# Mutations in a minibinder against SdhE

A tryptophan on a helix of the FAD assembly factor SdhE, from Pseudomonadota, marks the site discussed here. In the starting model, a three-helix minibinder of 68 residues surrounds its indole ring with aromatic side chains and valines. None of these binders has been made or tested, so all structures and binding effects are predictions.

Target sequence: MTEPHPLNRLRWLCRRGMLELDAWLMRFLDVRYTELSADRQAVFADLLYQDDMDLFDWITGECVPPVEFEDMVEEIKTTRYPR

Starting binder: MDLTKLSLKELKQLYRDYYRENLGSMKDFDAVYRREYKSEEDFNRVVAEYGRRKAFLREISREIVKKL

Backbone model:
Amino acid sequence: MTEPHPLNRLRWLCRRGMLELDAWLMRFLDVRYTELSADRQAVFADLLYQDDMDLFDWITGECVPPVEFEDMVEEIKTTRYPR
Amino acid sequence: MDLTKLSLKELKQLYRDYYRENLGSMKDFDAVYRREYKSEEDFNRVVAEYGRRKAFLREISREIVKKL
């Protein structure tokens, strides 16, 4: 039995149902995730358990995310665009 | 159903309801990955099946984006 790559599980969890949200989450995973501390990586993994519309509303700025996700959501928002 | 006649709020609620009824929670989604991953072929089959279930979500989300 081949163990899945840790990133393959996260890529699976990033595949939601909204093209924009999928692109935002997968870009963050590809660009920023591996350079985060372990604590911050755990926050991103927890964020992936949140509802699609909540994530969408937080990342678009329609709603303020919970305090535990504020910094992570801000990083995701910034990472959507090239430097 | 004519999605263009729904408000942004109604579209977001429709998205949530459809996801819950047809795809389940993220815990269920993660559990599918853990149970079905025996090989890359098995994983690709599961990805394709869930992709088909998400087709209507893509239509809803496209309308949401138009109304932003």

Each variant is built on the best design so far, called the reference, and compared with it. Mutations carry forward only when the variant becomes the new reference.

Variant 1. Introduced into the starting design, K12I/Y15L/R16Y/L68M produces a large predicted loss in binding. In the reference, the binder's first helix meets an acidic patch on the target: Lys12 pairs with Asp57, Tyr15 hydrogen-bonds to Asp52, and Arg16 bridges Asp51 and Asp54. The binder's terminal Leu68 rests on target Phe56. The variant cannot be placed reliably. Losing the polar partners of that patch is a plausible cause, though no single mutation can be blamed.

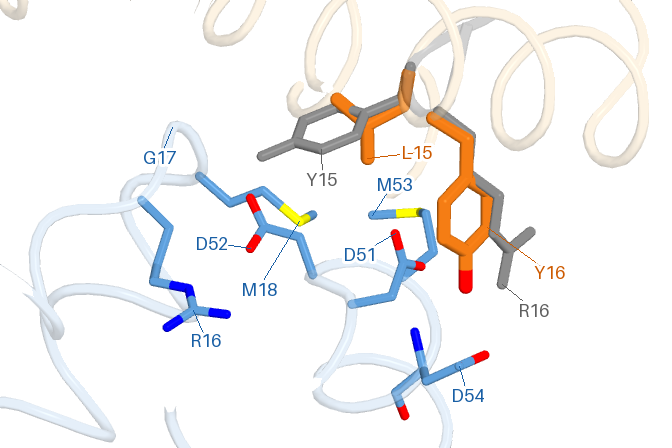
Y15L/R16Y overlaid on the earlier pose, with old side chains gray, new ones orange and target residues, including Asp51, Asp52, Met53 and Asp54, blue. Here and below, any dashes link polar atoms that lie close in one sampled model; some don't hold up in repeat predictions, and the text doesn't count them.

Variant 2. Carrying D30N, the binder is predicted to be weaker than the reference. Asp30, in its second helix, forms a salt bridge with target Arg9, hydrogen-bonds to target Tyr49 and lies against target Leu13. Asparagine keeps the shape without the charge, and no convincing pose emerges, which suggests that the carboxylate matters.

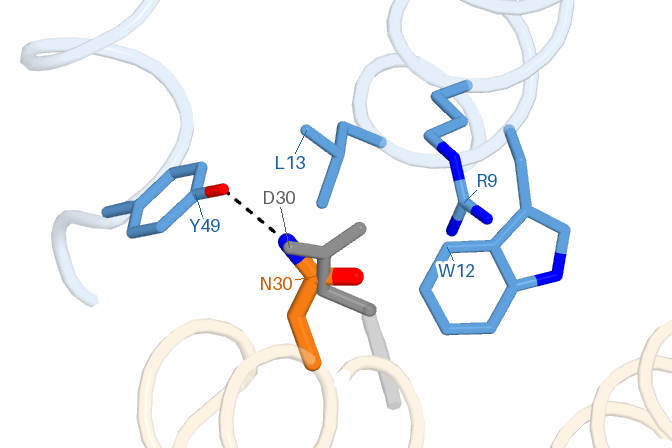
D30N beside target Arg9, Trp12, Leu13 and Tyr49.

Variant 3. The S61L variant is expected to bind the target worse. Ser61, in the binder's third helix, sits against target Met18. Leucine offers more hydrophobic surface, but the modelled complex is too uncertain to show why it fares badly.

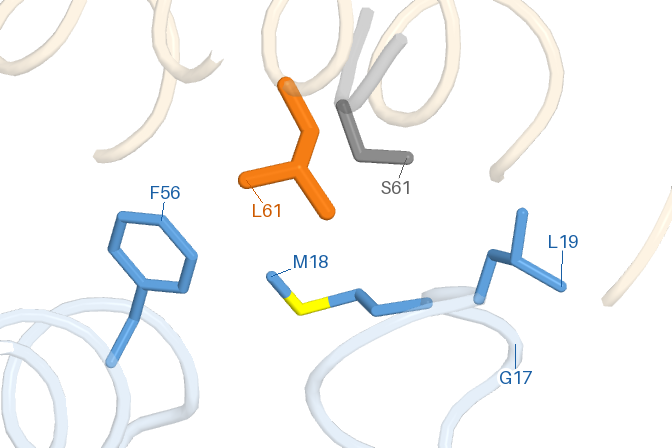
S61L with target Gly17, Met18, Leu19 and Phe56.

Variant 4. The D30Q variant is computed to be a far worse binder than the reference. Glutamine removes the charge facing target Arg9 and lengthens the side chain, and again the pose is unreliable. Taken together, the two amides suggest that this spot favors a short, acidic residue.

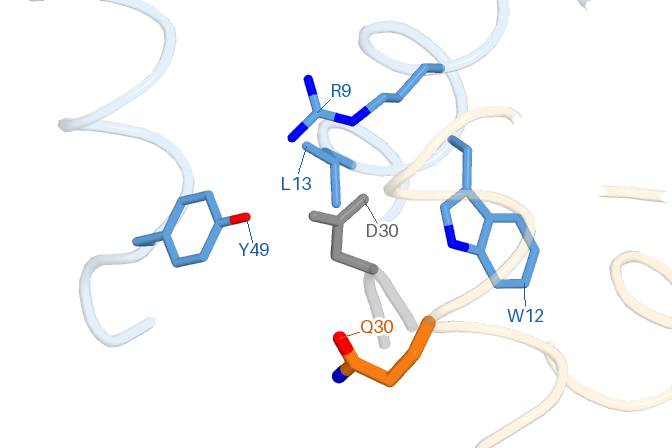
D30Q overlaid on the earlier pose, near target Arg9, Leu13 and Tyr49.

Variant 5. Introduced into the reference, K54D produces a predicted gain in binding. Lys54, in the binder's third helix, hydrogen-bonds to the backbone of target Arg15 and Arg16, whereas aspartate makes no persistent contact. Elsewhere, binder Phe43 comes to rest on target Asn8. These contacts do not readily explain the gain. This variant becomes the reference.

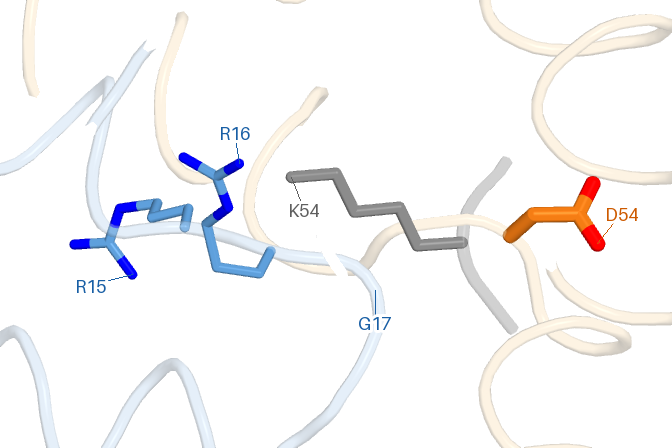
K54D next to target Arg15, Arg16 and Gly17.

Variant 6. With Y37V, the binder is predicted to be stronger than the reference. Valine, in the loop before the binder's third helix, keeps the contact with target Pro4 but gives up tyrosine's hydrogen bond to target Asn8. Binder Glu40 gains a main-chain hydrogen bond with target Thr2, and binder Arg52 bonds to the backbone of target Trp12. The smaller side chain may let neighboring segments settle against the target. Y37V is carried forward alongside K54D.

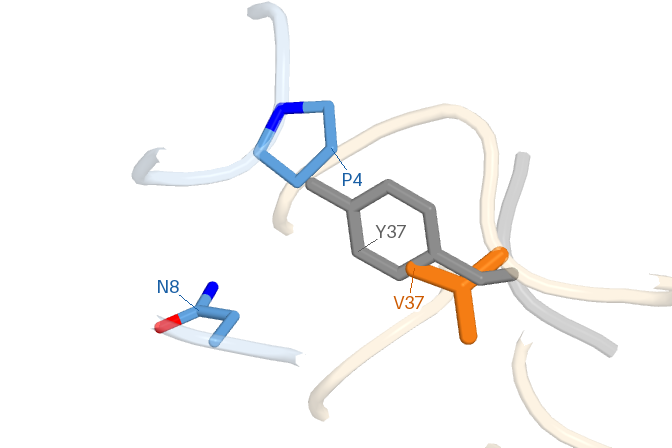
Y37V beside target Pro4 and Asn8.

Variant 7. The D54K variant is modelled as binding far worse. The restored lysine regains its bonds to the backbone of target Arg15 and Arg16. However, binder Arg16 loses a salt bridge with target Asp57, and binder Glu40 loses its bond to target Thr2. The lysine may, in this background, shift the binder at the expense of distant contacts.

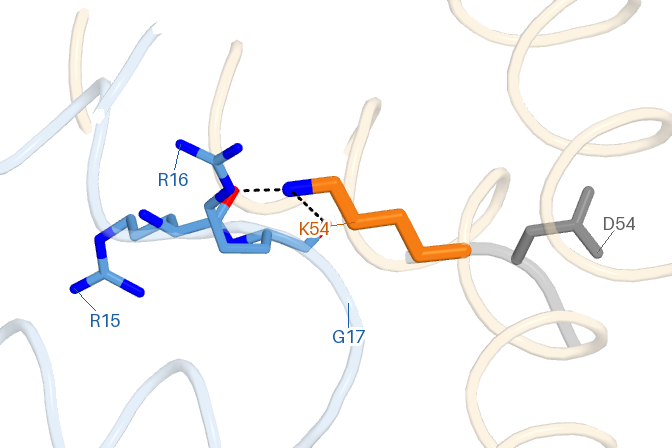
D54K with target Arg15, Arg16 and Gly17.

Variant 8. The F29R variant is predicted to be a much worse binder than the reference. Phe29, in the binder's second helix, lies against target Trp12 and hydrogen-bonds to it through the main chain. Arginine keeps both interactions and adds bonds to the backbone of target Trp12 and Arg15. Meanwhile, binder Arg52 loses its bond to that Trp12 backbone, and binder Arg16 parts from target Asp57. Here the new arginine may compete with Arg52.

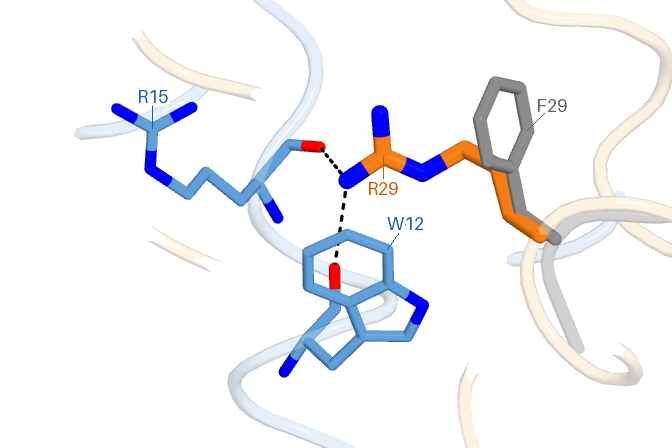
F29R against target Trp12 and Arg15.

Variant 9. Introduced together, R16Y/Y19R/R34Y/E40H produces a large computed loss in binding. Binder Arg19 gains a salt bridge with target Asp52, and binder Tyr34 replaces a like-charge approach to target Arg9 with a hydrogen bond. Against that, binder Tyr16 cannot keep arginine's salt bridges with target Asp54 and Asp57, and binder His40 lets go of the target's amino-terminal segment. Those losses may outweigh the gains, but the mutations' effects cannot be separated.

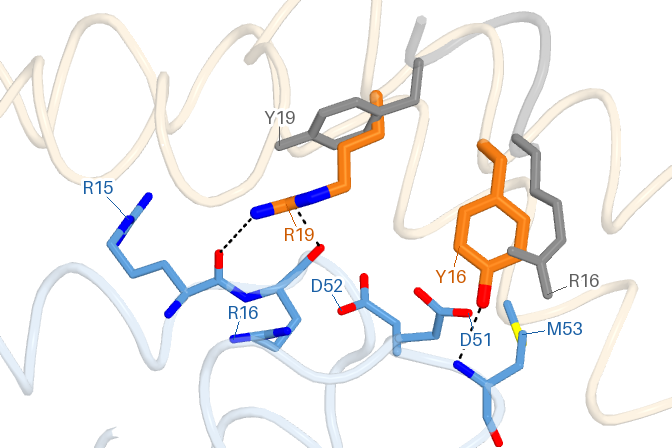
R16Y/Y19R, with the old binder overlaid on the new pose, near target Arg15, Arg16, Asp51, Asp52 and Met53.

Variant 10. Carrying S39N, the binder is expected to be far weaker than the reference. Its loop residue Ser39 only grazes target Met1 through Pro4, and asparagine finds no lasting partner. The links from binder Glu40 to target Thr2 and from binder Arg16 to target Asp57 both disappear. Serine often caps the start of a helix, so altered local geometry is possible, but its direct contacts do not explain so large an effect.

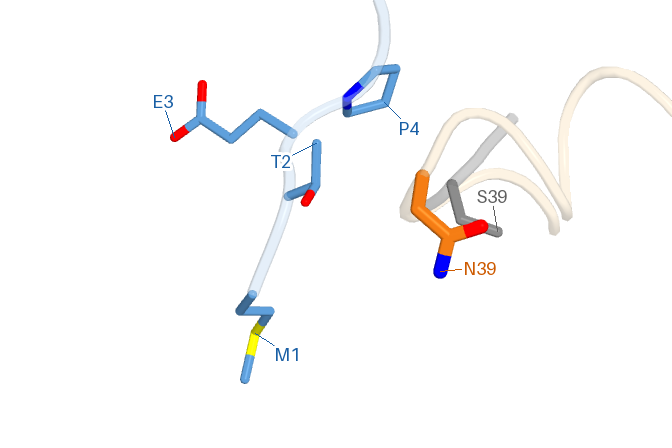
S39N alongside target Met1, Thr2, Glu3 and Pro4.

Variant 11. The F29Q/G51D/R52K/L68A variant is predicted to bind about as well as the reference. Binder Gln29 keeps the main-chain bond to target Trp12 but loses the packing. Binder Asp51 gains a salt bridge with target Arg15, while binder Lys52 drops arginine's bonds to the target backbone. Binder Ala68 still touches target Phe56. Gains and losses may cancel, and the reference stands.

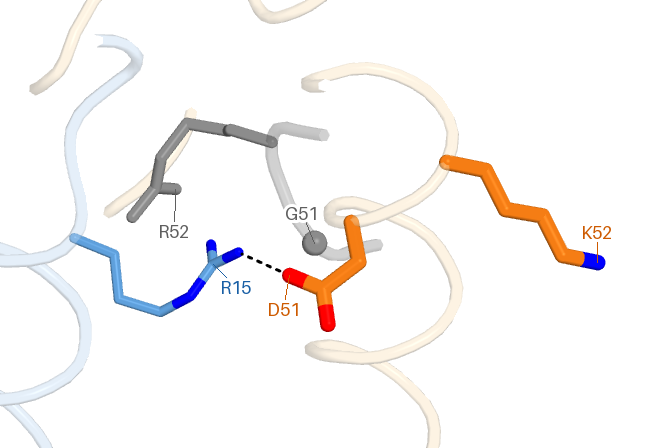
G51D/R52K near target Arg15, with the old binder overlaid on the new pose.

Variant 12. The Y19D/F29R/F43Y/D54K variant is computed to be a better binder than the reference. Binder Tyr43, with its added hydroxyl, hydrogen-bonds to target Arg15, where phenylalanine touched target Asn8. Binder Arg29 stays on target Trp12, binder Lys54 bonds to the backbone of target Arg16, and binder Tyr15 gains contacts with target Gly17 and Met18. Binder Asp19 sits near target Asp52, a seemingly unfavorable pairing. F29R and D54K each score much worse alone on the same reference, so their effects appear to depend on context, and no one mutation can take the credit. All four are carried forward.

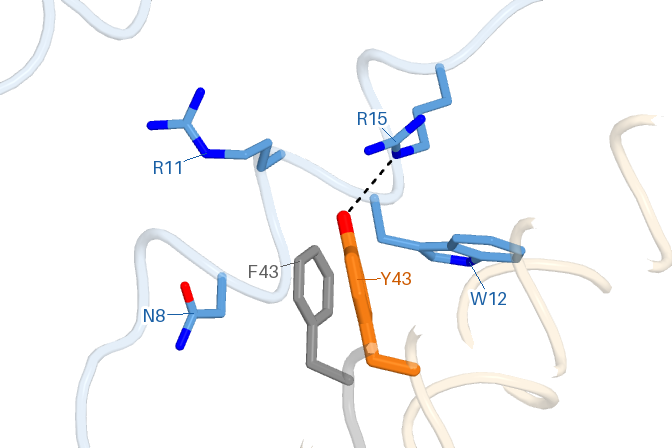
F43Y among target Asn8, Arg11, Trp12 and Arg15.

Variant 13. Introduced into this reference, M26I/K27L/V47E/R58N produces a large predicted loss in binding. Binder Met26 reaches target Leu13, Arg16 and Tyr49, but the shorter, branched isoleucine misses Leu13. Binder Leu27 still meets target Tyr49, although binder Asp30 no longer packs against that ring. Binder Glu47 adds a salt bridge with target Arg15, and binder position 58 remains peripheral. Looser packing along the second helix is a possible cause, though nothing isolates it.

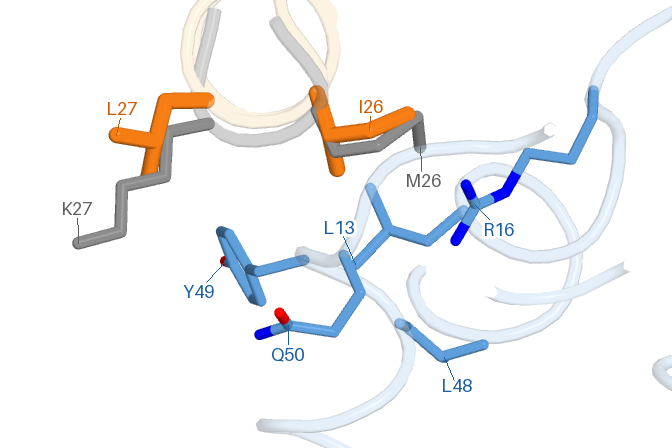
M26I/K27L with target Leu13, Arg16 and Tyr49.

Variant 14. With Y15A/K38R/Y43F/L68V, the binder is modelled as weaker than the reference. Binder Tyr15 spans target Gly17, Met18, Asp52 and Met53, whereas alanine reaches only Met53. Binder Phe43 trades the hydrogen bond to target Arg15 for contact with target Asn8 and Trp12. Binder Arg38 stays marginal, and binder Val68 meets target Glu62 in place of Phe56. The loss of either tyrosine, or both, could account for the result.

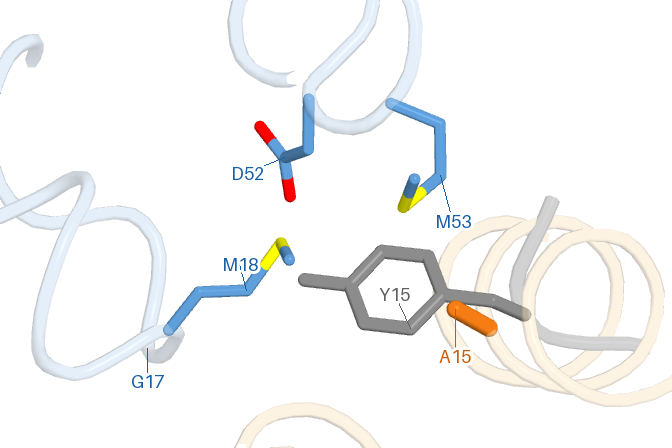
Y15A facing target Gly17, Met18, Asp52 and Met53.

Variant 15. The K12Y variant is expected to bind the target about as well. Tyrosine, in the binder's first helix, preserves the packing against target Met53 and replaces the salt bridge to target Asp57 with a hydrogen bond. A neutral donor therefore seems sufficient here. The reference keeps lysine.

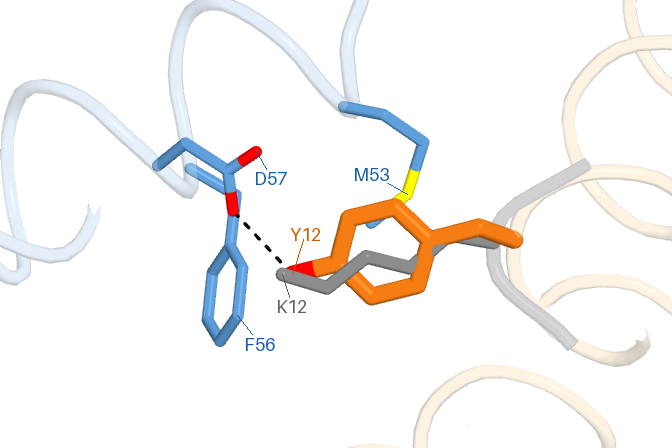
K12Y beside target Met53, Phe56 and Asp57.

Variant 16. The K27E variant is predicted to be as good a binder as the reference. Either side chain leans from the binder's second helix onto target Tyr49, suggesting that this contact uses the aliphatic stem and is indifferent to charge. The mutation is not retained.

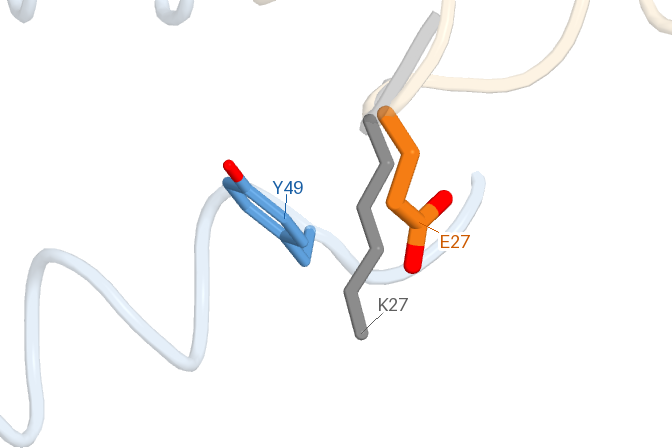
K27E against target Tyr49.

Variant 17. Introduced into the reference, S61E produces no net change in computed binding. Glutamate keeps the contact with target Met18 and adds hydrogen bonds to the backbone of target Leu19 and Glu20. It also approaches the carboxylate of that Glu20, and repulsion may offset the new bonds. Serine stays.

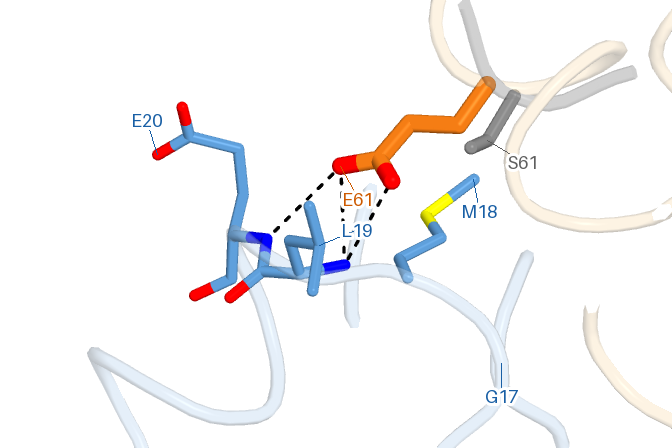
S61E with target Gly17, Met18, Leu19 and Glu20.

The best design overall is variant 12, which is predicted to bind far better than the start and has a confidently modelled interface. It differs from the start by Y19D/F29R/Y37V/F43Y, with binder position 54 back at lysine.

Final binder: MDLTKLSLKELKQLYRDYDRENLGSMKDRDAVYRREVKSEEDYNRVVAEYGRRKAFLREISREIVKKL

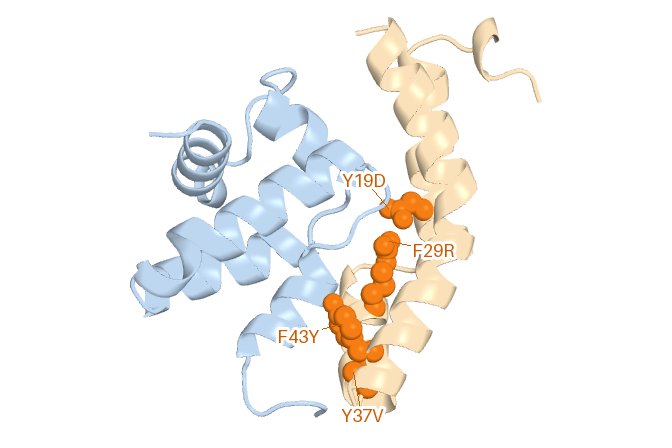
The whole final complex, with the target pale blue, the binder pale orange and side chains that differ from the start as orange spheres.

The predictions favor a binder that encloses target Trp12, here with Arg29, Tyr33, Val46, Val47 and Tyr50. Beside this cluster, the clearest preference is for aspartate at binder position 30, facing target Arg9 and Tyr49. Less certainly, since the evidence comes from combined mutations, they favor a flexible methionine at binder position 26 to reach target Leu13, and a tyrosine at 43 to bond with target Arg15.

Along the target's acidic patch, the favored binder offers hydrogen-bond donors that also pack against target Met53: lysine or tyrosine at 12 and, again judging from combined mutations, tyrosine at 15 and arginine at 16. Binder positions 27 and 61 tolerate glutamate, and valine is preferred to tyrosine at 37. The predictions disfavor an amide at binder position 30, leucine at 61 and asparagine at 39. Arginine at 29 and lysine at 54 are best judged with the surrounding sequence, because added local hydrogen bonds do not by themselves ensure stronger predicted binding.